Scientist: The target is a thioesterase from Bacteroidota: MEKINLKGIFEFRPRYSETDQMGVVYYGNYATYFEVGRVELLRDLGMSYAKMEKCGTMLPVVHLDMDFKAGAKYDQELVLETLIKELPSRKISFYHTLKNKAGKTLVTGKVVLVFVDTKSFKTKQCPDDLKALLLKASSTQL

The starting nanobody is: QVQLQESGGGLVQAGGSLRLSCAASGNTSNIYAWGWYRQAPGKEREFVAAIMFLGRTYYADSVKGRFTISRDNAKNTVYLQMNSLKPEDTAVYYCASSNGEYWGQGTQVTVSS

Predicted structure:
Amino acid sequence: MEKINLKGIFEFRPRYSETDQMGVVYYGNYATYFEVGRVELLRDLGMSYAKMEKCGTMLPVVHLDMDFKAGAKYDQELVLETLIKELPSRKISFYHTLKNKAGKTLVTGKVVLVFVDTKSFKTKQCPDDLKALLLKASSTQL
Amino acid sequence: QVQLQESGGGLVQAGGSLRLSCAASGNTSNIYAWGWYRQAPGKEREFVAAIMFLGRTYYADSVKGRFTISRDNAKNTVYLQMNSLKPEDTAVYYCASSNGEYWGQGTQVTVSS
């Protein structure tokens, strides 16, 4: 498995509708934050989910785990770091760290997705153009 | 070891609606995506819609805005709501599980003008 190091940053504030009665983010919403992080990372590389769909690739999640270290709160300034550590094969893995503005880790997680061909509904290798974009971006990011 | 059973097909006039169901049974623990495909006489089977385990949906351009795929996890069932049906939607509709290994027997949808 070839190693790479590519990071995306997404800053946001939880909305009231995403919190419970104590103003703490309901745990299910962290998966949505992770999704935004990986979608925006890929968009910034030039390989949006919409572009992959047009080219006949679907990207279902096959694994999600989360570690809750502290609750995030309504209107708190948050930084979501999304990291790709391995060049994809049939799967692509994202590693997420959600922090407050002071840099304290609140939630970590891992999301694994599989590349699926729309025509056959079968798993396939990561598209070559996505591999190329990841390699280029990783080699230029310091 | 997955069995997929489609239902809800039938005859409907153009502009009408139908709701297809796909009930899954057996060991469904490895299913991360469900799809609807269709095949008209003399044509290749084509993608219609898919829904991922965590809810993301995909649609063929020909059905966007008219068809909606959804899932009921408690019933282990996937639905295809088909609105504003056209004669061109006439086909046998198949439910499929992820990795293309399991397919249902198909249900006929006929849209009359």

Where does it sit?

Colleague: On a largely hydrophobic surface of loops and strands, spanning target residues M58 to V62 and V114 to T123, with acidic E35 and E53 alongside. All three binder CDRs take part, as do framework residues Y37, E44 and F47. Numbering is sequential along each chain, not an antibody scheme. All structures and outcomes here are a model's predictions, and real binding may differ.

Scientist: Take that design as the reference. What do L54M and S97Y do?

Colleague: Binder L54, in CDR2, rests against target V61, while S97, in CDR3, grazes target F121. The model makes this design far less likely to bind. It finds no reliable placement, so the contacts cannot say which replacement is responsible.

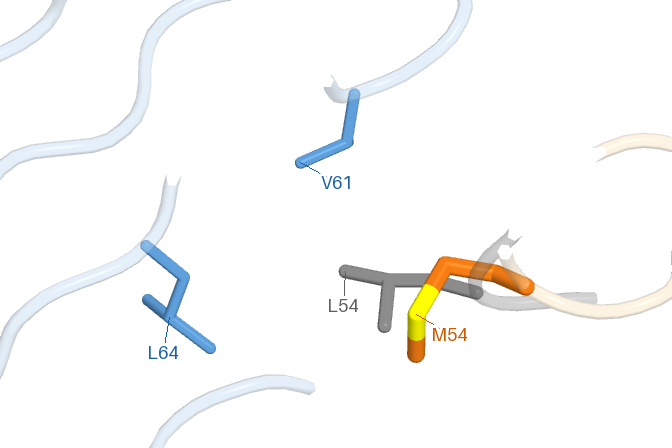
L54M near target V61 and L64, with the old side chain gray, the new one orange and target residues blue. Only one of the repeated predictions is pictured each time, with dashes for its possible hydrogen bonds; only those that persist from model to model count as bonds in the text.

Scientist: What about Y32R with Y58F?

Colleague: Y32, in CDR1, covers target P60, V62 and V114. Y58, in CDR2, lies against target E53 and M58 and hydrogen-bonds to the L59 backbone. Predicted binding becomes much less likely, with no settled pose. Phenylalanine lacks the hydroxyl for that bond, and arginine brings charge to a nonpolar patch; either could matter.

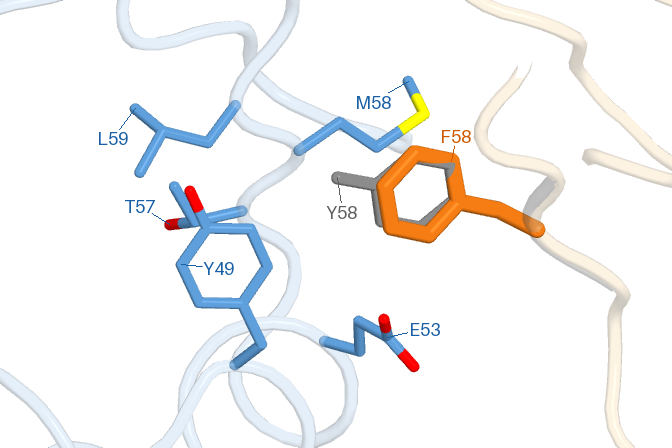
Y58F overlaid on the reference pose, near target E53, M58 and L59.

Scientist: And A33G with R56G?

Colleague: A33, in CDR1, touches target F121. R56, in CDR2, forms salt bridges with target E35 and E53 and leans on Y49. By the model, this design is far less likely to bind, and its position is uncertain. Two glycines remove side chains and may also loosen the loops.

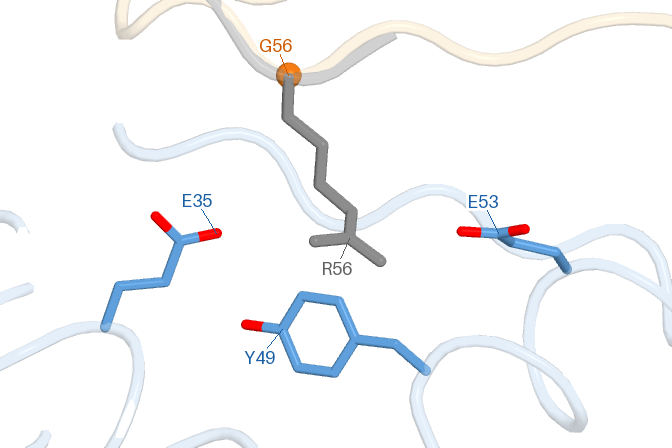
R56G overlaid on the reference pose, near target E35, Y49 and E53.

Scientist: How about Y32D with M52F?

Colleague: Y32 has its contacts with target P60, V62 and V114, and M52, in CDR2, meets only target P60. This design is more likely to bind, by the model, and becomes the reference. D32 makes no lasting contact, and binder R56 leaves target Y49, but F52 reaches target M58, P60, V116 and F121. The ring plausibly fills that hydrophobic space well enough to outweigh the losses, though the two replacements are not separated.

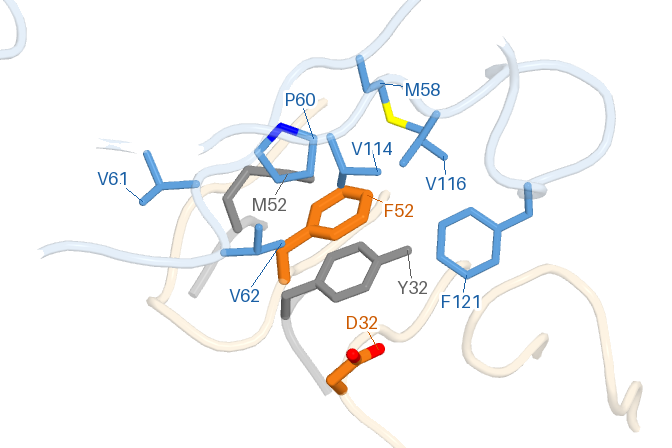
M52F and Y32D among target M58, P60, V62, V114, V116 and F121.

Scientist: From there, what do F52Y and N99A do?

Colleague: F52 has the contacts just described. N99, in CDR3, touches target K122, pairs backbone to backbone with F121 and hydrogen-bonds to the T123 backbone. The computed likelihood of binding drops sharply. Y52 keeps target P60 and F121 but loses M58 and V116, A99 only skims the target, and binder A33 leaves target F121. A hydroxyl may sit badly in that nonpolar space, and alanine offers little to replace asparagine's contacts.

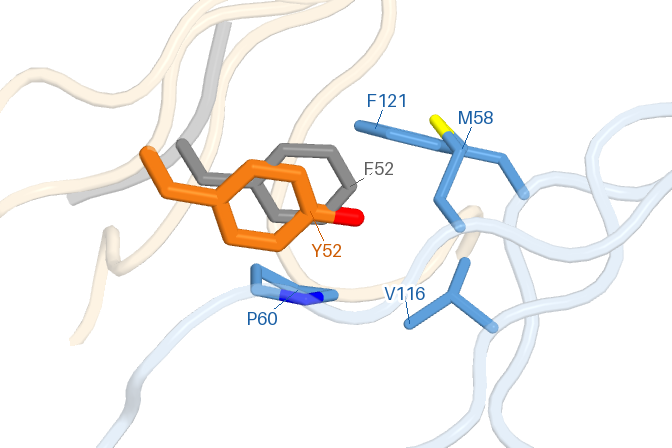
F52Y beside target M58, P60, V116 and F121.

Scientist: What happens with F52M and S98L?

Colleague: That swaps the ring by target P60 for the original methionine and enlarges S98, a CDR3 residue that just brushes target F121. Binding is predicted to be far less likely, and no clear pose emerges. Methionine is compatible with a pose in the starting design, so the cause may be L98, or M52 without Y32 to support it.

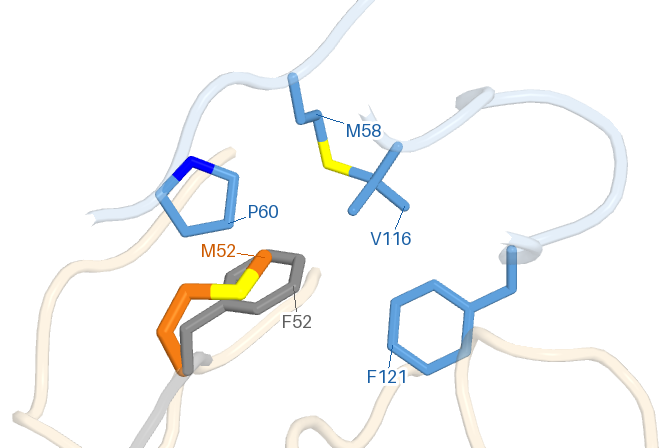
F52M overlaid on the reference pose, near target M58, P60, V116 and F121.

Scientist: And S98L with R56S?

Colleague: R56 still bridges to target E35 and E53, while S98 lies at the edge of target F121. This design, too, is much less likely to bind in the model, which cannot place it. Lost charge pairing and crowding by leucine are both candidates, but this pair cannot distinguish them.

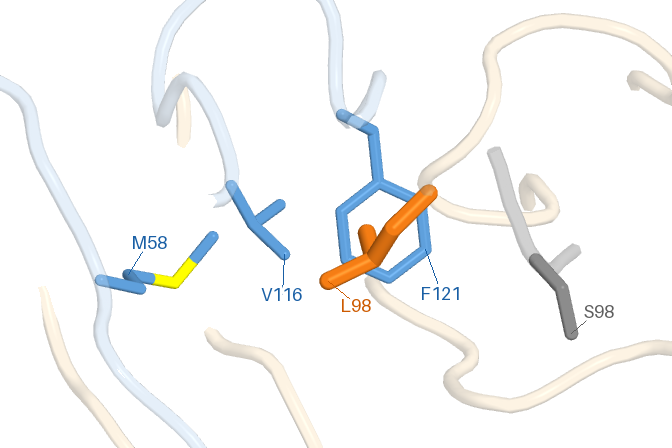
S98L overlaid on the reference pose, near target M58, V116 and F121.

Scientist: What if S98L comes with L54A?

Colleague: Then the other residue changed is the leucine against target V61. Modelled binding is again far less likely, with no dependable pose. S98L now accompanies a large loss with three different partners, which suggests leucine fits poorly here, though it is never tested alone.

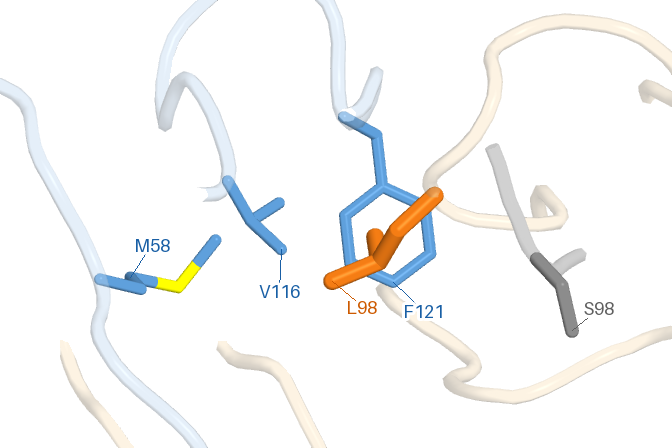
S98L superimposed on the reference pose, with target M58, V116 and F121.

Scientist: How do A33W and S98G fare?

Colleague: Both original residues border target F121, A33 with the firmer contact. The prediction puts the chance of binding much lower and leaves the pose unresolved. Tryptophan may be too large for alanine's space, or glycine may make CDR3 too flexible.

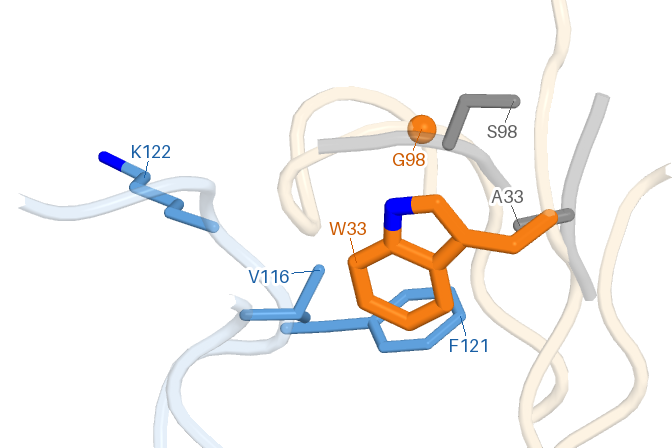
A33W and S98G overlaid on the reference pose, near target V116, F121 and K122.

Scientist: What about G35D with R56I?

Colleague: G35, in CDR1, scarcely reaches target F121, and R56 pairs with the two target glutamates. The design comes out far less likely to bind, with no convincing modelled complex. Aspartate could be burying a charge beside the target's aromatic ring, although the salt bridges are removed at the same time.

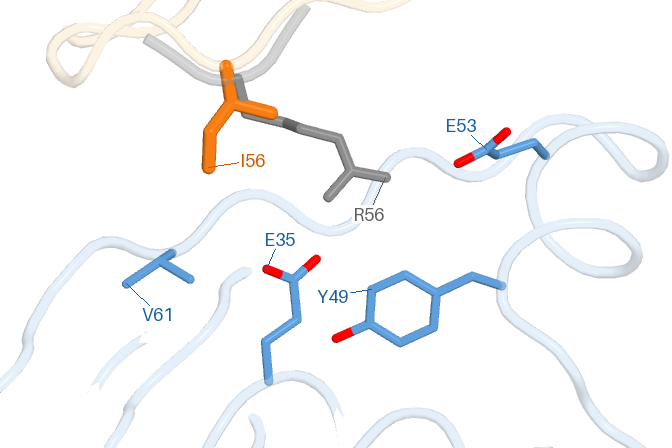
R56I overlaid on the reference pose, near target E35, Y49, E53 and V61.

Scientist: And N99E with G100K?

Colleague: These CDR3 neighbours both make backbone hydrogen bonds with target F121, and N99 also meets target K122 and T123. The model rates binding much less likely and gives no trustworthy placement. Two charged side chains may suit this surface poorly, or the loop may need a backbone shape that glycine adopts more easily.

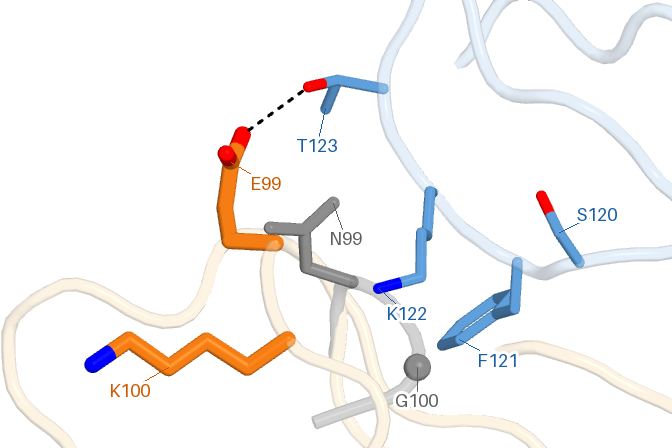
N99E and G100K beside target S120, F121, K122 and T123.

Scientist: What does the exchange R56Y and Y58R do?

Colleague: R56 faces target E35 and E53, and Y58 engages target E53, M58 and the L59 backbone. Exchanging them makes predicted binding far less likely, and the pose is undetermined. The same side chains are present, so their placement presumably matters; arginine may not reproduce tyrosine's fit at 58.

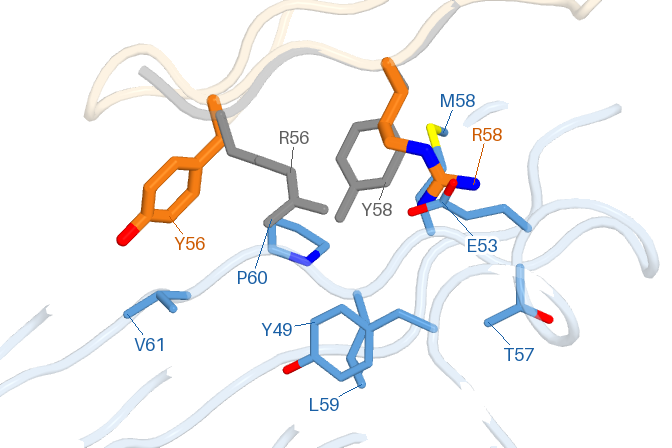
Y58R and R56Y overlaid on the reference pose, near target Y49, E53, M58 and L59.

Scientist: How about Y58A with G100D?

Colleague: Y58 bonds to the target backbone at L59, and G100 does so at F121. This design is much less likely to bind, according to the model, and has no clear docking position. Alanine removes both ring and hydroxyl, while aspartate may strain the CDR3 turn.

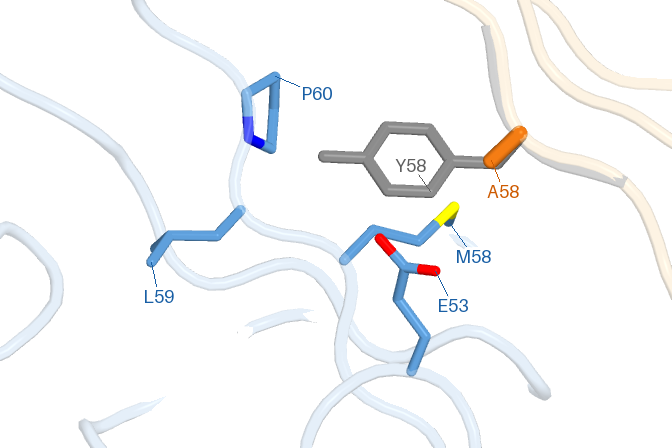
Y58A overlaid on the reference pose, near target E53, M58, L59 and P60.

Scientist: And S97F with G100F?

Colleague: S97 lightly touches target F121, whose backbone bonds to binder G100. The expected chance of binding falls steeply, and no reliable complex appears. Even on a hydrophobic surface, there may be no room for rings at these two positions.

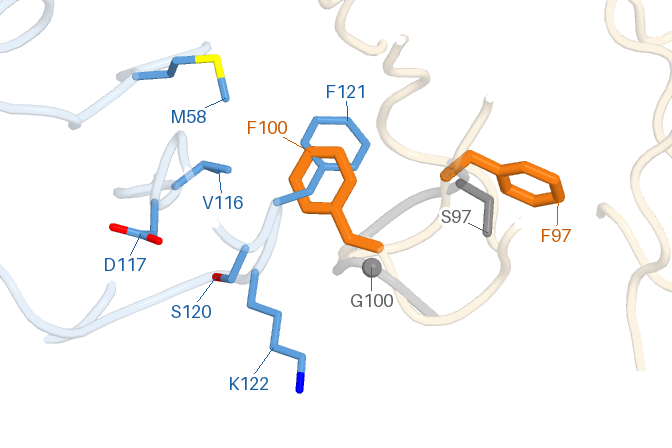
G100F and S97F overlaid on the reference pose, near target V116, S120, F121 and K122.

Scientist: What do F52I and G100L give?

Colleague: F52 sits among target M58, P60, V116 and F121, and G100 lies along the target's F121 backbone. Binding is far less likely by the model, with the placement in doubt. Branched isoleucine may not reach as far as the ring, and every design replacing G100 has fared badly, though always with a second change.

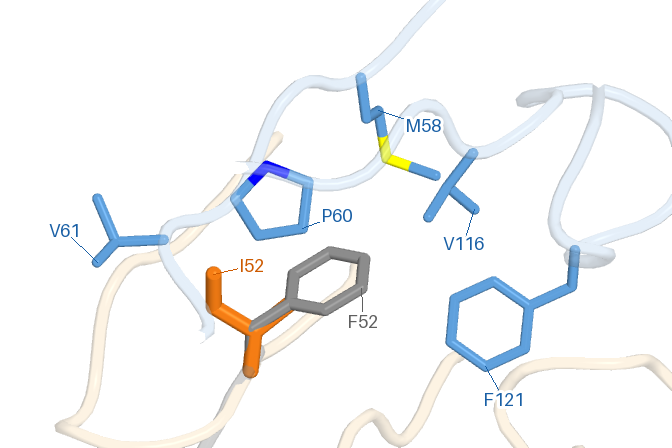
F52I overlaid on the reference pose, near target M58, P60, V116 and F121.

Scientist: What about R56S with N99Y?

Colleague: R56 holds the salt bridges to target E35 and E53, and N99 engages target F121, K122 and T123. The model finds this design more likely to bind, so it becomes the reference. S56 only grazes target P60, and the hydrogen bonds from binder positions 99 and 100 disappear, but Y99 lies against target V114, V116 and T123. Its ring probably compensates by covering nonpolar surface. Neither replacement is isolated, but the salt bridges are dispensable in this setting, which adds to the suspicion on S98L in its earlier pairing with R56S.

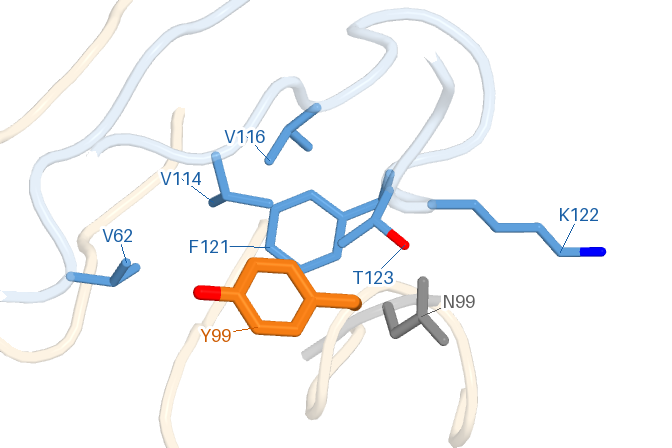
N99Y among target V114, V116, F121, K122 and T123.

Scientist: Which design is best overall?

Colleague: That one, carrying Y32D, M52F, R56S and N99Y. By the model, it is far more likely to bind than the start, and its interface is confidently predicted. Its sequence is: QVQLQESGGGLVQAGGSLRLSCAASGNTSNIDAWGWYRQAPGKEREFVAAIFFLGSTYYADSVKGRFTISRDNAKNTVYLQMNSLKPEDTAVYYCASSYGEYWGQGTQVTVSS

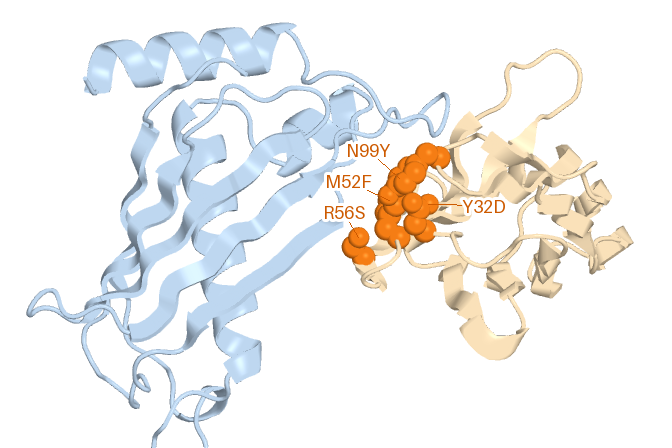
The whole final complex, with the target pale blue, the binder pale orange and side chains that differ from the start as orange spheres.

Scientist: So what does this target want from a binder?

Colleague: The predictions favor aromatic rings at particular places: phenylalanine at binder 52 against target M58, P60, V116 and F121, tyrosine at 99 over target V114, V116 and T123, and tyrosine at 58 bonding to the target's L59 backbone. Small binder residues A33, A50 and A96 surround target F121, and binder L54 covers target V61 and V62. In the unchanged framework, Y37 bonds to the target backbone at T118 and F121, F47 meets target M58 and T118, and E44 pairs with target K119.

They disfavor designs with bulk at binder 33, 97 or 98, charge at 35 or 99, or replacements of F52, L54, Y58 or G100, though each warning rests on paired changes. Overall, they favor close hydrophobic fit around target V116 and F121, even without the salt bridges from binder 56.